# Side-chain swaps in an antibody Fv against a Neoroseomonas carph-isopro domain-containing protein

Target sequence, possibly one domain of the protein: MLDDIHISWIPLGMVLRELVSALGGQRVVAERLGVGVTAVSNWVVRDRVPAQHRLTLWQMALDAGLDWTPPGAEALRDKLRGASEAPEAA

Starting Fv, with heavy and light chains each numbered sequentially: VH: QVQLVQSGAELKKPGASVKLSCKASGYTFTSYAISWVKQATGQGLEWIGEIDPRRDAAYYNEKFKGRATLTADKSTSTAYMELRSLRSEDSAVYFCARETSNFVLAIWGTGTTVTVSS VL: DIQMTQSPSSLSASVGDRVTITCKASDHIDNYLAWYQQKPGQAPRLLISGASTLQTGVPSRFSGSGTGKDYTLTISSLQPEDFATYYCQQYDTLPYTFGGGTKVEIK

All structures and binding effects described here are computed, not measured.

## Heavy D52N and Y59F

The first mutant alters heavy D52, which grazes target R46 and R48, and heavy Y59, which lies against target V45 and R46 and hydrogen-bonds to the V45 backbone. According to the model, the pair likely diminishes binding, and the starting design remains the incumbent. No reliable pose emerges. Losing either a negative charge near the arginines or the tyrosine hydroxyl could be responsible.

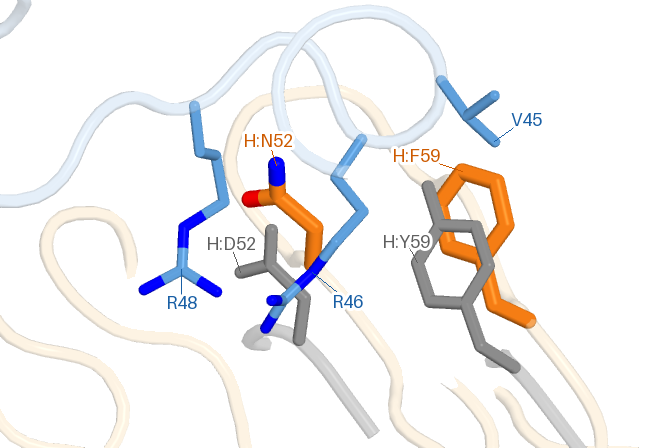
Heavy D52N and Y59F near target V45, R46 and R48, with old side chains gray, new ones orange and target residues blue. Dashes in these pictures mark polar contacts in a single prediction; only those that persist from model to model count as bonds in the text.

## Light Y32M

Light Y32, in CDR-L1, hydrogen-bonds to target H53. In a word, the prediction for methionine here is neutral, and the incumbent stays. Light M32 finds no consistent partner, which suggests that the tyrosine's bond contributes little in this setting.

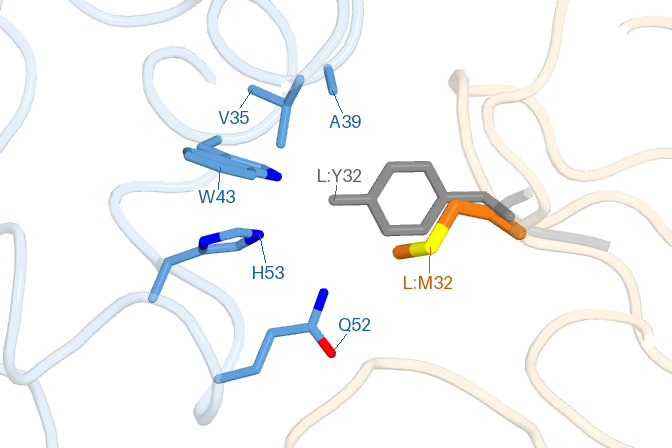
Light Y32M with target V35, A39, W43, Q52 and H53.

## Heavy S101E and F103Y

In CDR-H3, heavy S101 forms a main-chain hydrogen bond with target A51, and heavy F103 rests on target R46, R48, V49 and P50. Predicted binding deteriorates after these swaps, and neither is kept. The model cannot place the mutant with confidence. Both swaps add bulk and polar atoms, which a closely fitted loop may not accommodate.

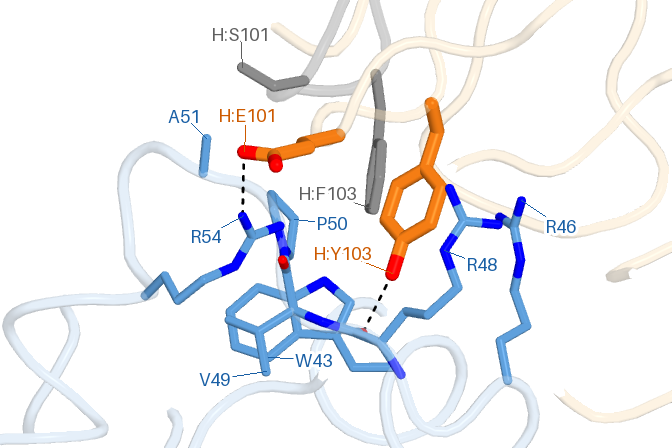
Heavy S101E and F103Y with target W43, R46, R48 to A51, and R54.

## Heavy F103M and light T93R

Heavy F103, lying across target R46 and R48 to P50, now becomes methionine, while light T93, which touches target T38, becomes arginine. This mutant is predicted to bind better and becomes the incumbent.

Heavy M103 keeps the contacts with target R48, V49 and P50 but leaves R46, and light R93 still touches target T38. Elsewhere, heavy R54 gains a salt bridge to target D47, and light L94 trades packing against target N42 for a backbone hydrogen bond to it. Flexible methionine may let the loops settle more favorably, though neither swap can be credited alone.

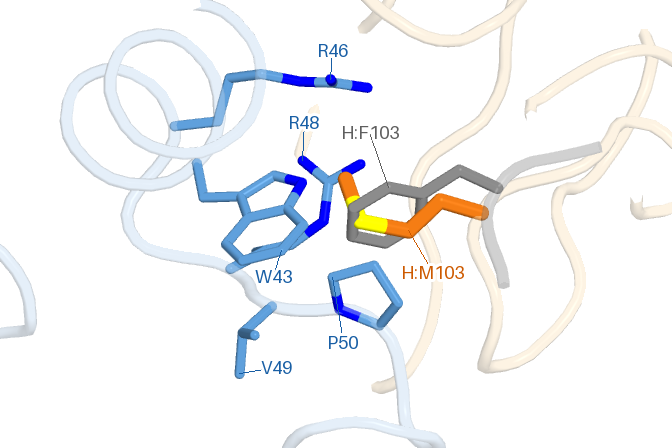
Heavy F103M with target W43, R46, R48, V49 and P50.

## Heavy D52Q and E99Q

Heavy D52 sits at the fringe of target R46 and R48, and heavy E99 forms a salt bridge with that same R48. Predicted affinity is sharply reduced with glutamine at both positions, so the incumbent stands. No dependable pose is found, plausibly because the swaps strip negative charge from around the target's arginines.

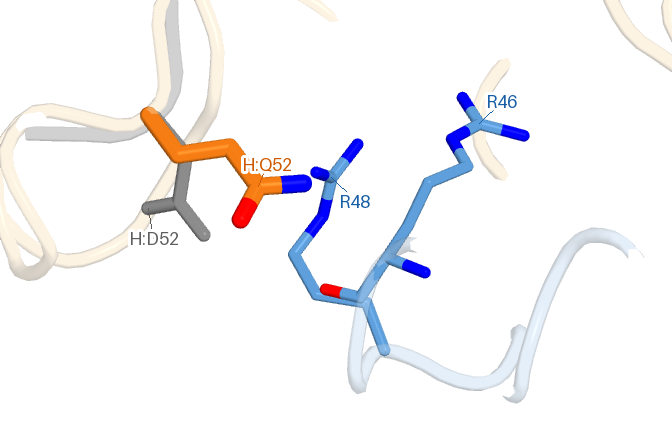
Heavy D52Q, overlaid on the earlier pose, near target R46 and R48.

## Heavy E50Y and N102T

Heavy E50 forms salt bridges with target R46 and R48, while heavy N102 hydrogen-bonds to the backbone of target A51 and Q52. The model indicates that these swaps likely have little effect on binding strength, and the incumbent is retained.

The pose, however, is different. Heavy Y50 lies against target R17 and hydrogen-bonds to target E18, and heavy T102 only brushes target V45. Because the tie comes from another arrangement, it does not show that the old contacts are dispensable at the original site.

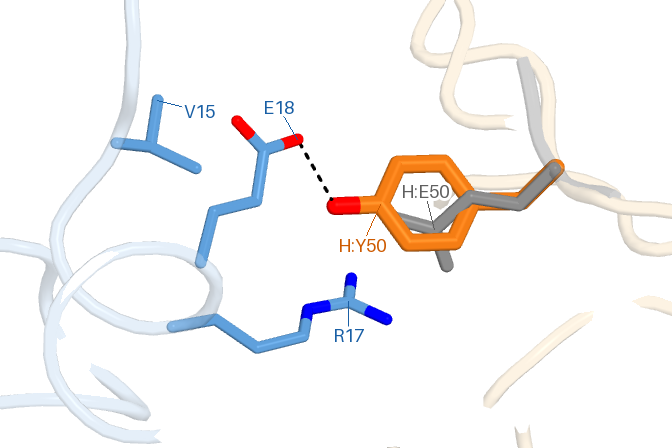
Heavy E50Y near target V15, R17 and E18, with the earlier binder overlaid on the new pose.

## Light Y32W and D92W

This mutant puts tryptophan in place of light Y32, the hydrogen-bond partner of target H53, and light D92, which is in marginal contact with target A39. The computed verdict is much worse, and both swaps are dropped. The complex has no trustworthy pose. Two large indole rings may be more than this part of the interface can hold.

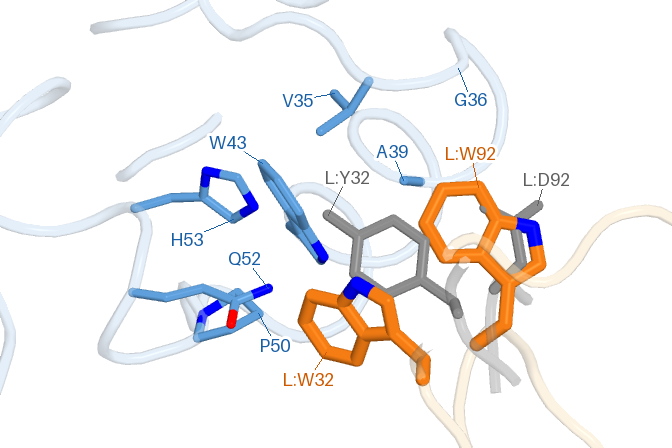
Light Y32W and D92W with target V35, G36, A39, W43, P50, Q52 and H53.

## Heavy D56G and light D92Q

Heavy D56, in CDR-H2, has no persistent contact with the target, and light D92 only skims target A39. Modelled binding improves greatly after the swaps, and this mutant takes over as the incumbent.

Light Q92 now packs against target A39, whereas heavy G56 remains out of contact. A longer, neutral side chain probably suits the alanine's methyl group better than a carboxylate does. Glycine might also ease the conformation of CDR-H2, so the gain belongs to the pair.

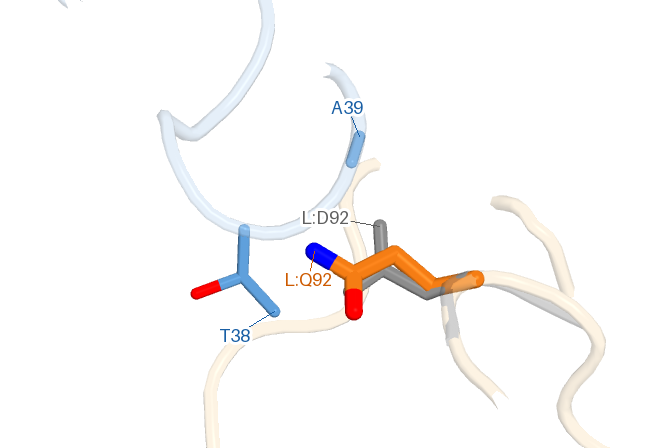
Light D92Q with target T38 and A39.

## Heavy E99Q and M103F

Heavy E99, salt-bridged to target R48, becomes glutamine, and heavy M103, which covers target R48 to P50, reverts to phenylalanine. The resulting interface is expected to bind worse, and the incumbent is unchanged.

Heavy Q99 holds target R48 by a hydrogen bond instead of a salt bridge. Heavy F103 regains target R46, while heavy R54 loses its bond to the backbone of target D47. Weaker charge pairing is a likely cost, although the returning ring may contribute.

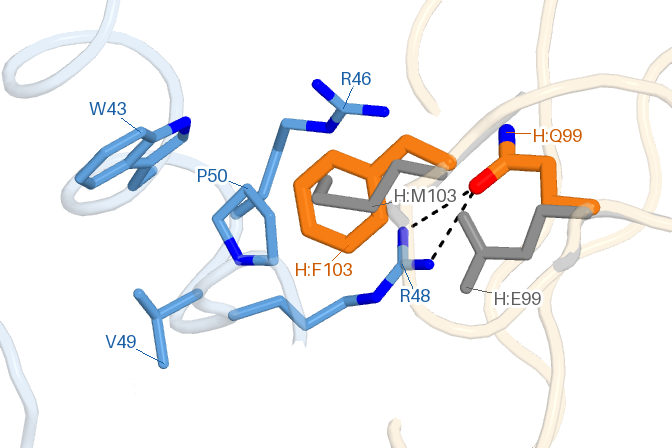
Heavy E99Q and M103F with target W43, R46, R48, V49 and P50.

## Light Y32M in the current incumbent

Light Y32, which by now hydrogen-bonds to both target Q52 and H53, is again replaced with methionine. Predicted affinity improves, and the swap is carried forward.

Light M32 gives up those bonds and nestles against target W43. Heavy M103 also reaches that tryptophan, and light Q92 and R93 each gain a hydrogen bond to target T38. Methionine is well suited to an aromatic face, yet the same swap was neutral in the starting design. Its benefit therefore seems to depend on the intervening swaps, perhaps those at heavy 103 and light 92.

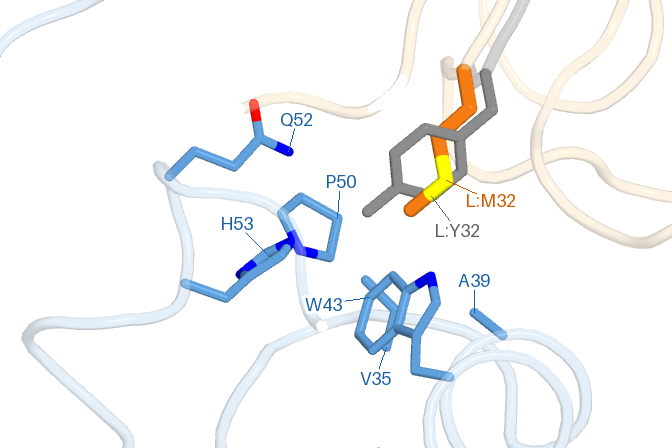
Light Y32M with target V35, A39, W43, P50, Q52 and H53.

## Heavy E99P

Proline replaces heavy E99, the salt-bridge partner of target R48 at the base of CDR-H3. By the model's account, this likely diminishes binding severely, and the glutamate stays. No credible pose remains. Proline both removes the charge and constrains the backbone, so the loss may reflect loop shape as well as the missing bridge.

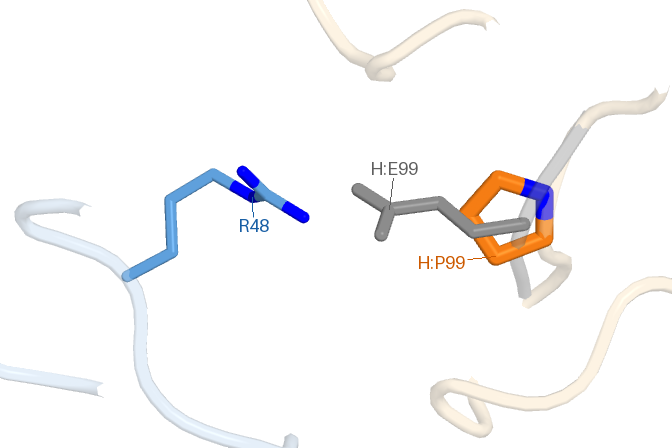
Heavy E99P, overlaid on the earlier pose, near target R48.

## Heavy D52S and light L94P

Heavy D52 lightly touches target R46 and R48, while light L94 leans on target R46 and hydrogen-bonds through its backbone to target N42. In short, the prediction for this pair is far worse, and the incumbent holds. The model settles on no clear pose. Serine lacks the aspartate's charge and proline has no backbone NH to donate, and either could matter.

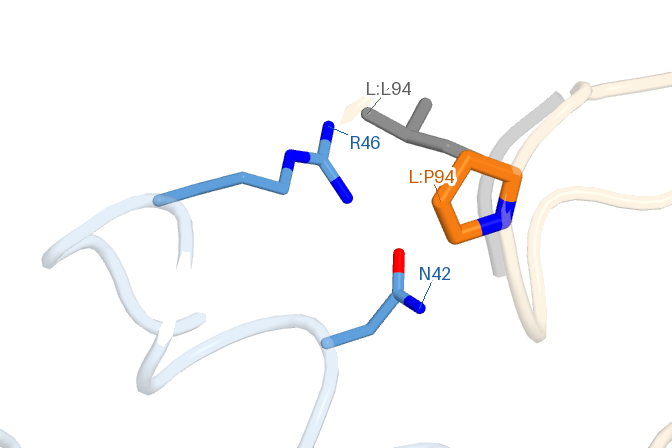
Light L94P, overlaid on the earlier pose, near target N42 and R46.

## Heavy D52K and light D30V

Here heavy D52, bordering target R46 and R48, becomes lysine. Valine replaces light D30, which contacts target V35 and hydrogen-bonds to the backbone of target G36. Computed binding deteriorates steeply, and neither swap is adopted. The placement of the Fv becomes uncertain. Lysine could repel the arginines, and valine's side chain cannot form a hydrogen bond.

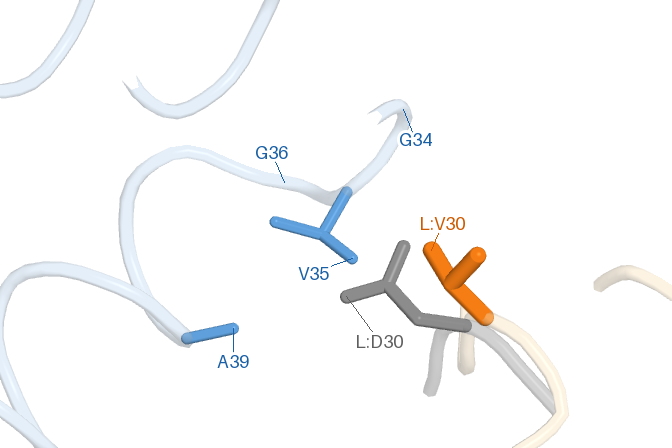
Light D30V, overlaid on the earlier pose, near target G34, V35, G36 and A39.

## Heavy Y59R and S101I

Heavy Y59 lies along target V45 and R46, bonding to the V45 backbone, and heavy S101 makes backbone hydrogen bonds to target A51 and R54. The mutant is predicted to bind much worse and is set aside. It yields no convincing pose. Arginine would put positive charge beside target R46, while branched isoleucine may obstruct the close approach of the backbones.

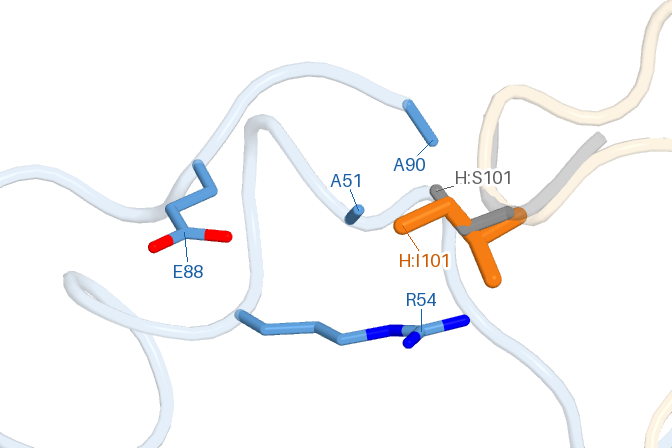
Heavy S101I, overlaid on the earlier pose, with target A51, R54, E88 and A90.

## Heavy R55Y and T100V

Heavy R55 hydrogen-bonds to the backbone of target R46 and lies against target D47, whereas heavy T100 has no regular partner. Expected affinity is greatly reduced, leaving the incumbent in place. The model offers no firm pose. Removing a positive hydrogen-bond donor beside target D47 is a plausible cause, but valine could also disturb CDR-H3 indirectly.

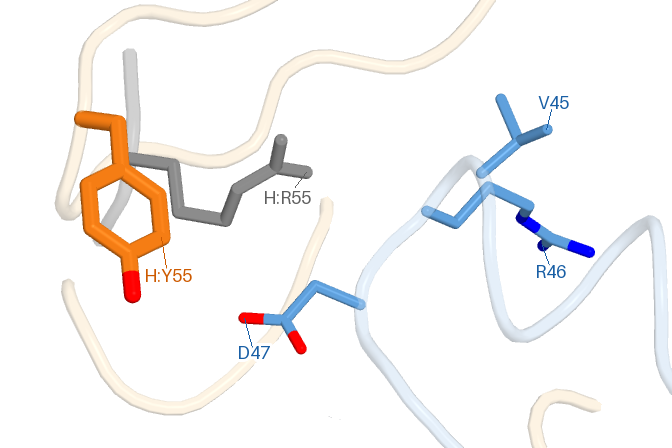
Heavy R55Y, overlaid on the earlier pose, near target V45, R46 and D47.

## Heavy Y59F and light R93Y

Heavy Y59 contacts target V45 and R46 and bonds to the V45 backbone, while light R93 both touches and hydrogen-bonds to target T38. The model suggests that these swaps likely weaken binding a great deal, and they are discarded.

Heavy F59 keeps its packing and light Y93 lies against target T38 and A39, but both positions lose their hydrogen bonds. Heavy R55 picks up the target V45 backbone and leaves target D47. Both methionines lose target W43, with light M32 turning to target P50. The added contacts apparently cannot offset the lost bonds and tryptophan packing.

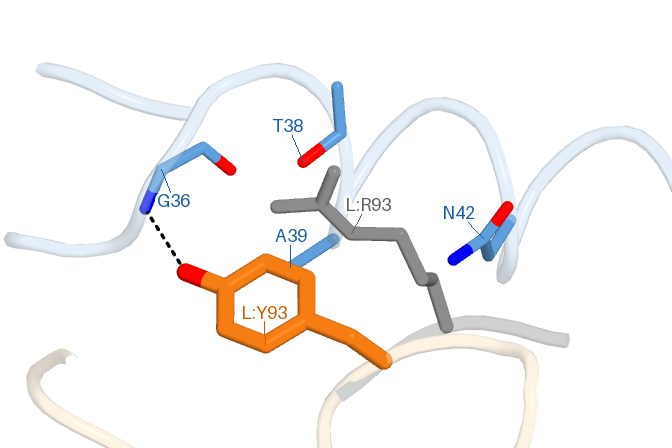
Light R93Y with target G36, T38, A39 and N42.

## Heavy R55Y and Y59F

Heavy R55 and Y59 hydrogen-bond to the backbone of target R46 and V45, respectively, and between them cover target V45 to D47. Put briefly, the modelled result of swapping both is far worse, and the incumbent remains.

The pose shifts, bringing heavy Y55 against target L55 and W58, and heavy F59 against target P71 and G72. The salt bridge from heavy R54 to target D47 disappears, as does the bond from light L94 to target N42. The original side chains probably help hold the Fv in register.

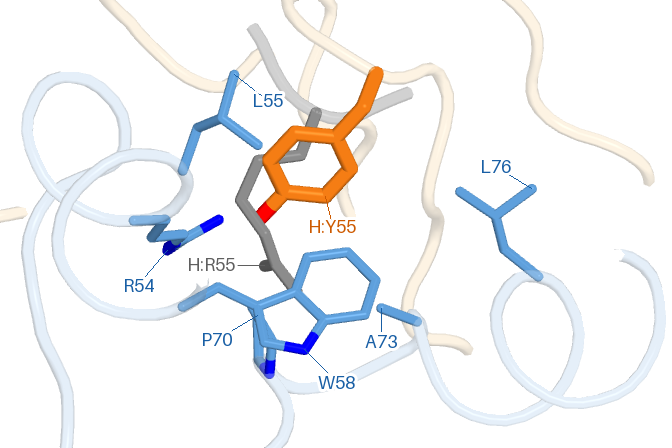
Heavy R55Y near target R54, L55, W58, P70, A73 and L76, with the earlier binder overlaid on the new pose.

## Heavy D52E and light Y96V

Heavy D52, at the edge of target R46 and R48, is lengthened to glutamate, and light Y96, which hydrogen-bonds to target R46, is shortened to valine. Predicted binding deteriorates sharply, and the incumbent is kept. No pose is well supported. Since glutamate preserves the charge, the cause may be its extra length, the lost tyrosine, or both.

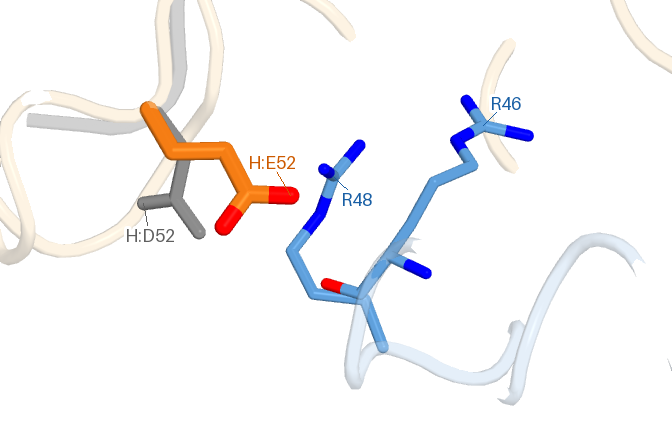
Heavy D52E, overlaid on the earlier pose, near target R46 and R48.

## The resulting design

The best design carries heavy D56G and F103M with light Y32M, D92Q and T93R. It has a confidently modelled interface and is predicted to bind far better than the starting Fv.

Final sequence: VH: QVQLVQSGAELKKPGASVKLSCKASGYTFTSYAISWVKQATGQGLEWIGEIDPRRGAAYYNEKFKGRATLTADKSTSTAYMELRSLRSEDSAVYFCARETSNMVLAIWGTGTTVTVSS VL: DIQMTQSPSSLSASVGDRVTITCKASDHIDNMLAWYQQKPGQAPRLLISGASTLQTGVPSRFSGSGTGKDYTLTISSLQPEDFATYYCQQYQRLPYTFGGGTKVEIK

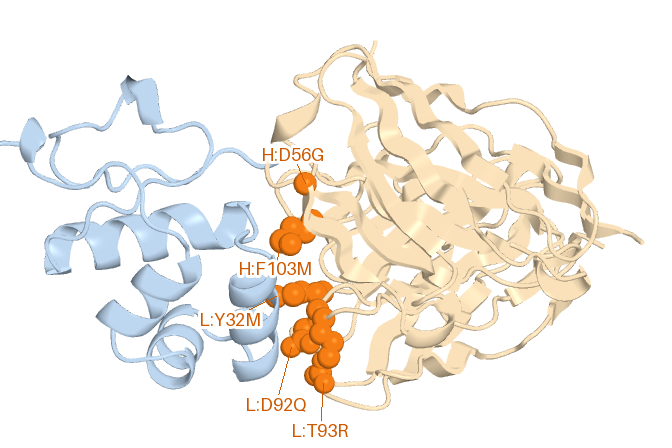
The whole final complex, with the target pale blue, the binder pale orange and side chains that differ from the start as orange spheres.

## What the predictions favor against this target

The interface centers on target V45 to R48. The predictions favor acids at heavy 50 and 99 facing the arginines there, tyrosine at light 96 for target R46, and arginines at heavy 54 and 55 beside target D47. They also favor keeping heavy Y59, with its hydroxyl, and heavy D52. Every mutant altering either fares worse, although always with a second swap present.

Around this center, the model prefers flexible, nonpolar methionines at heavy 103 and light 32 against target W43, the latter helping only after other swaps. Target T38 and A39 suit long hydrogen-bond donors, as in light Q92 and R93. Heavy S101 and N102 and light D30 and L94 supply hydrogen bonds involving backbone atoms that appear worth preserving.

The predictions disfavor removing acids near target R46 and R48 or adding positive charge there. They also weigh against proline at heavy 99 or light 94, larger residues at heavy 101, paired tryptophans at light 32 and 92, and trading hydrogen bonds for aromatic packing alone. Most of these cautions rest on double mutants, so they apply more securely to the combinations than to any single swap.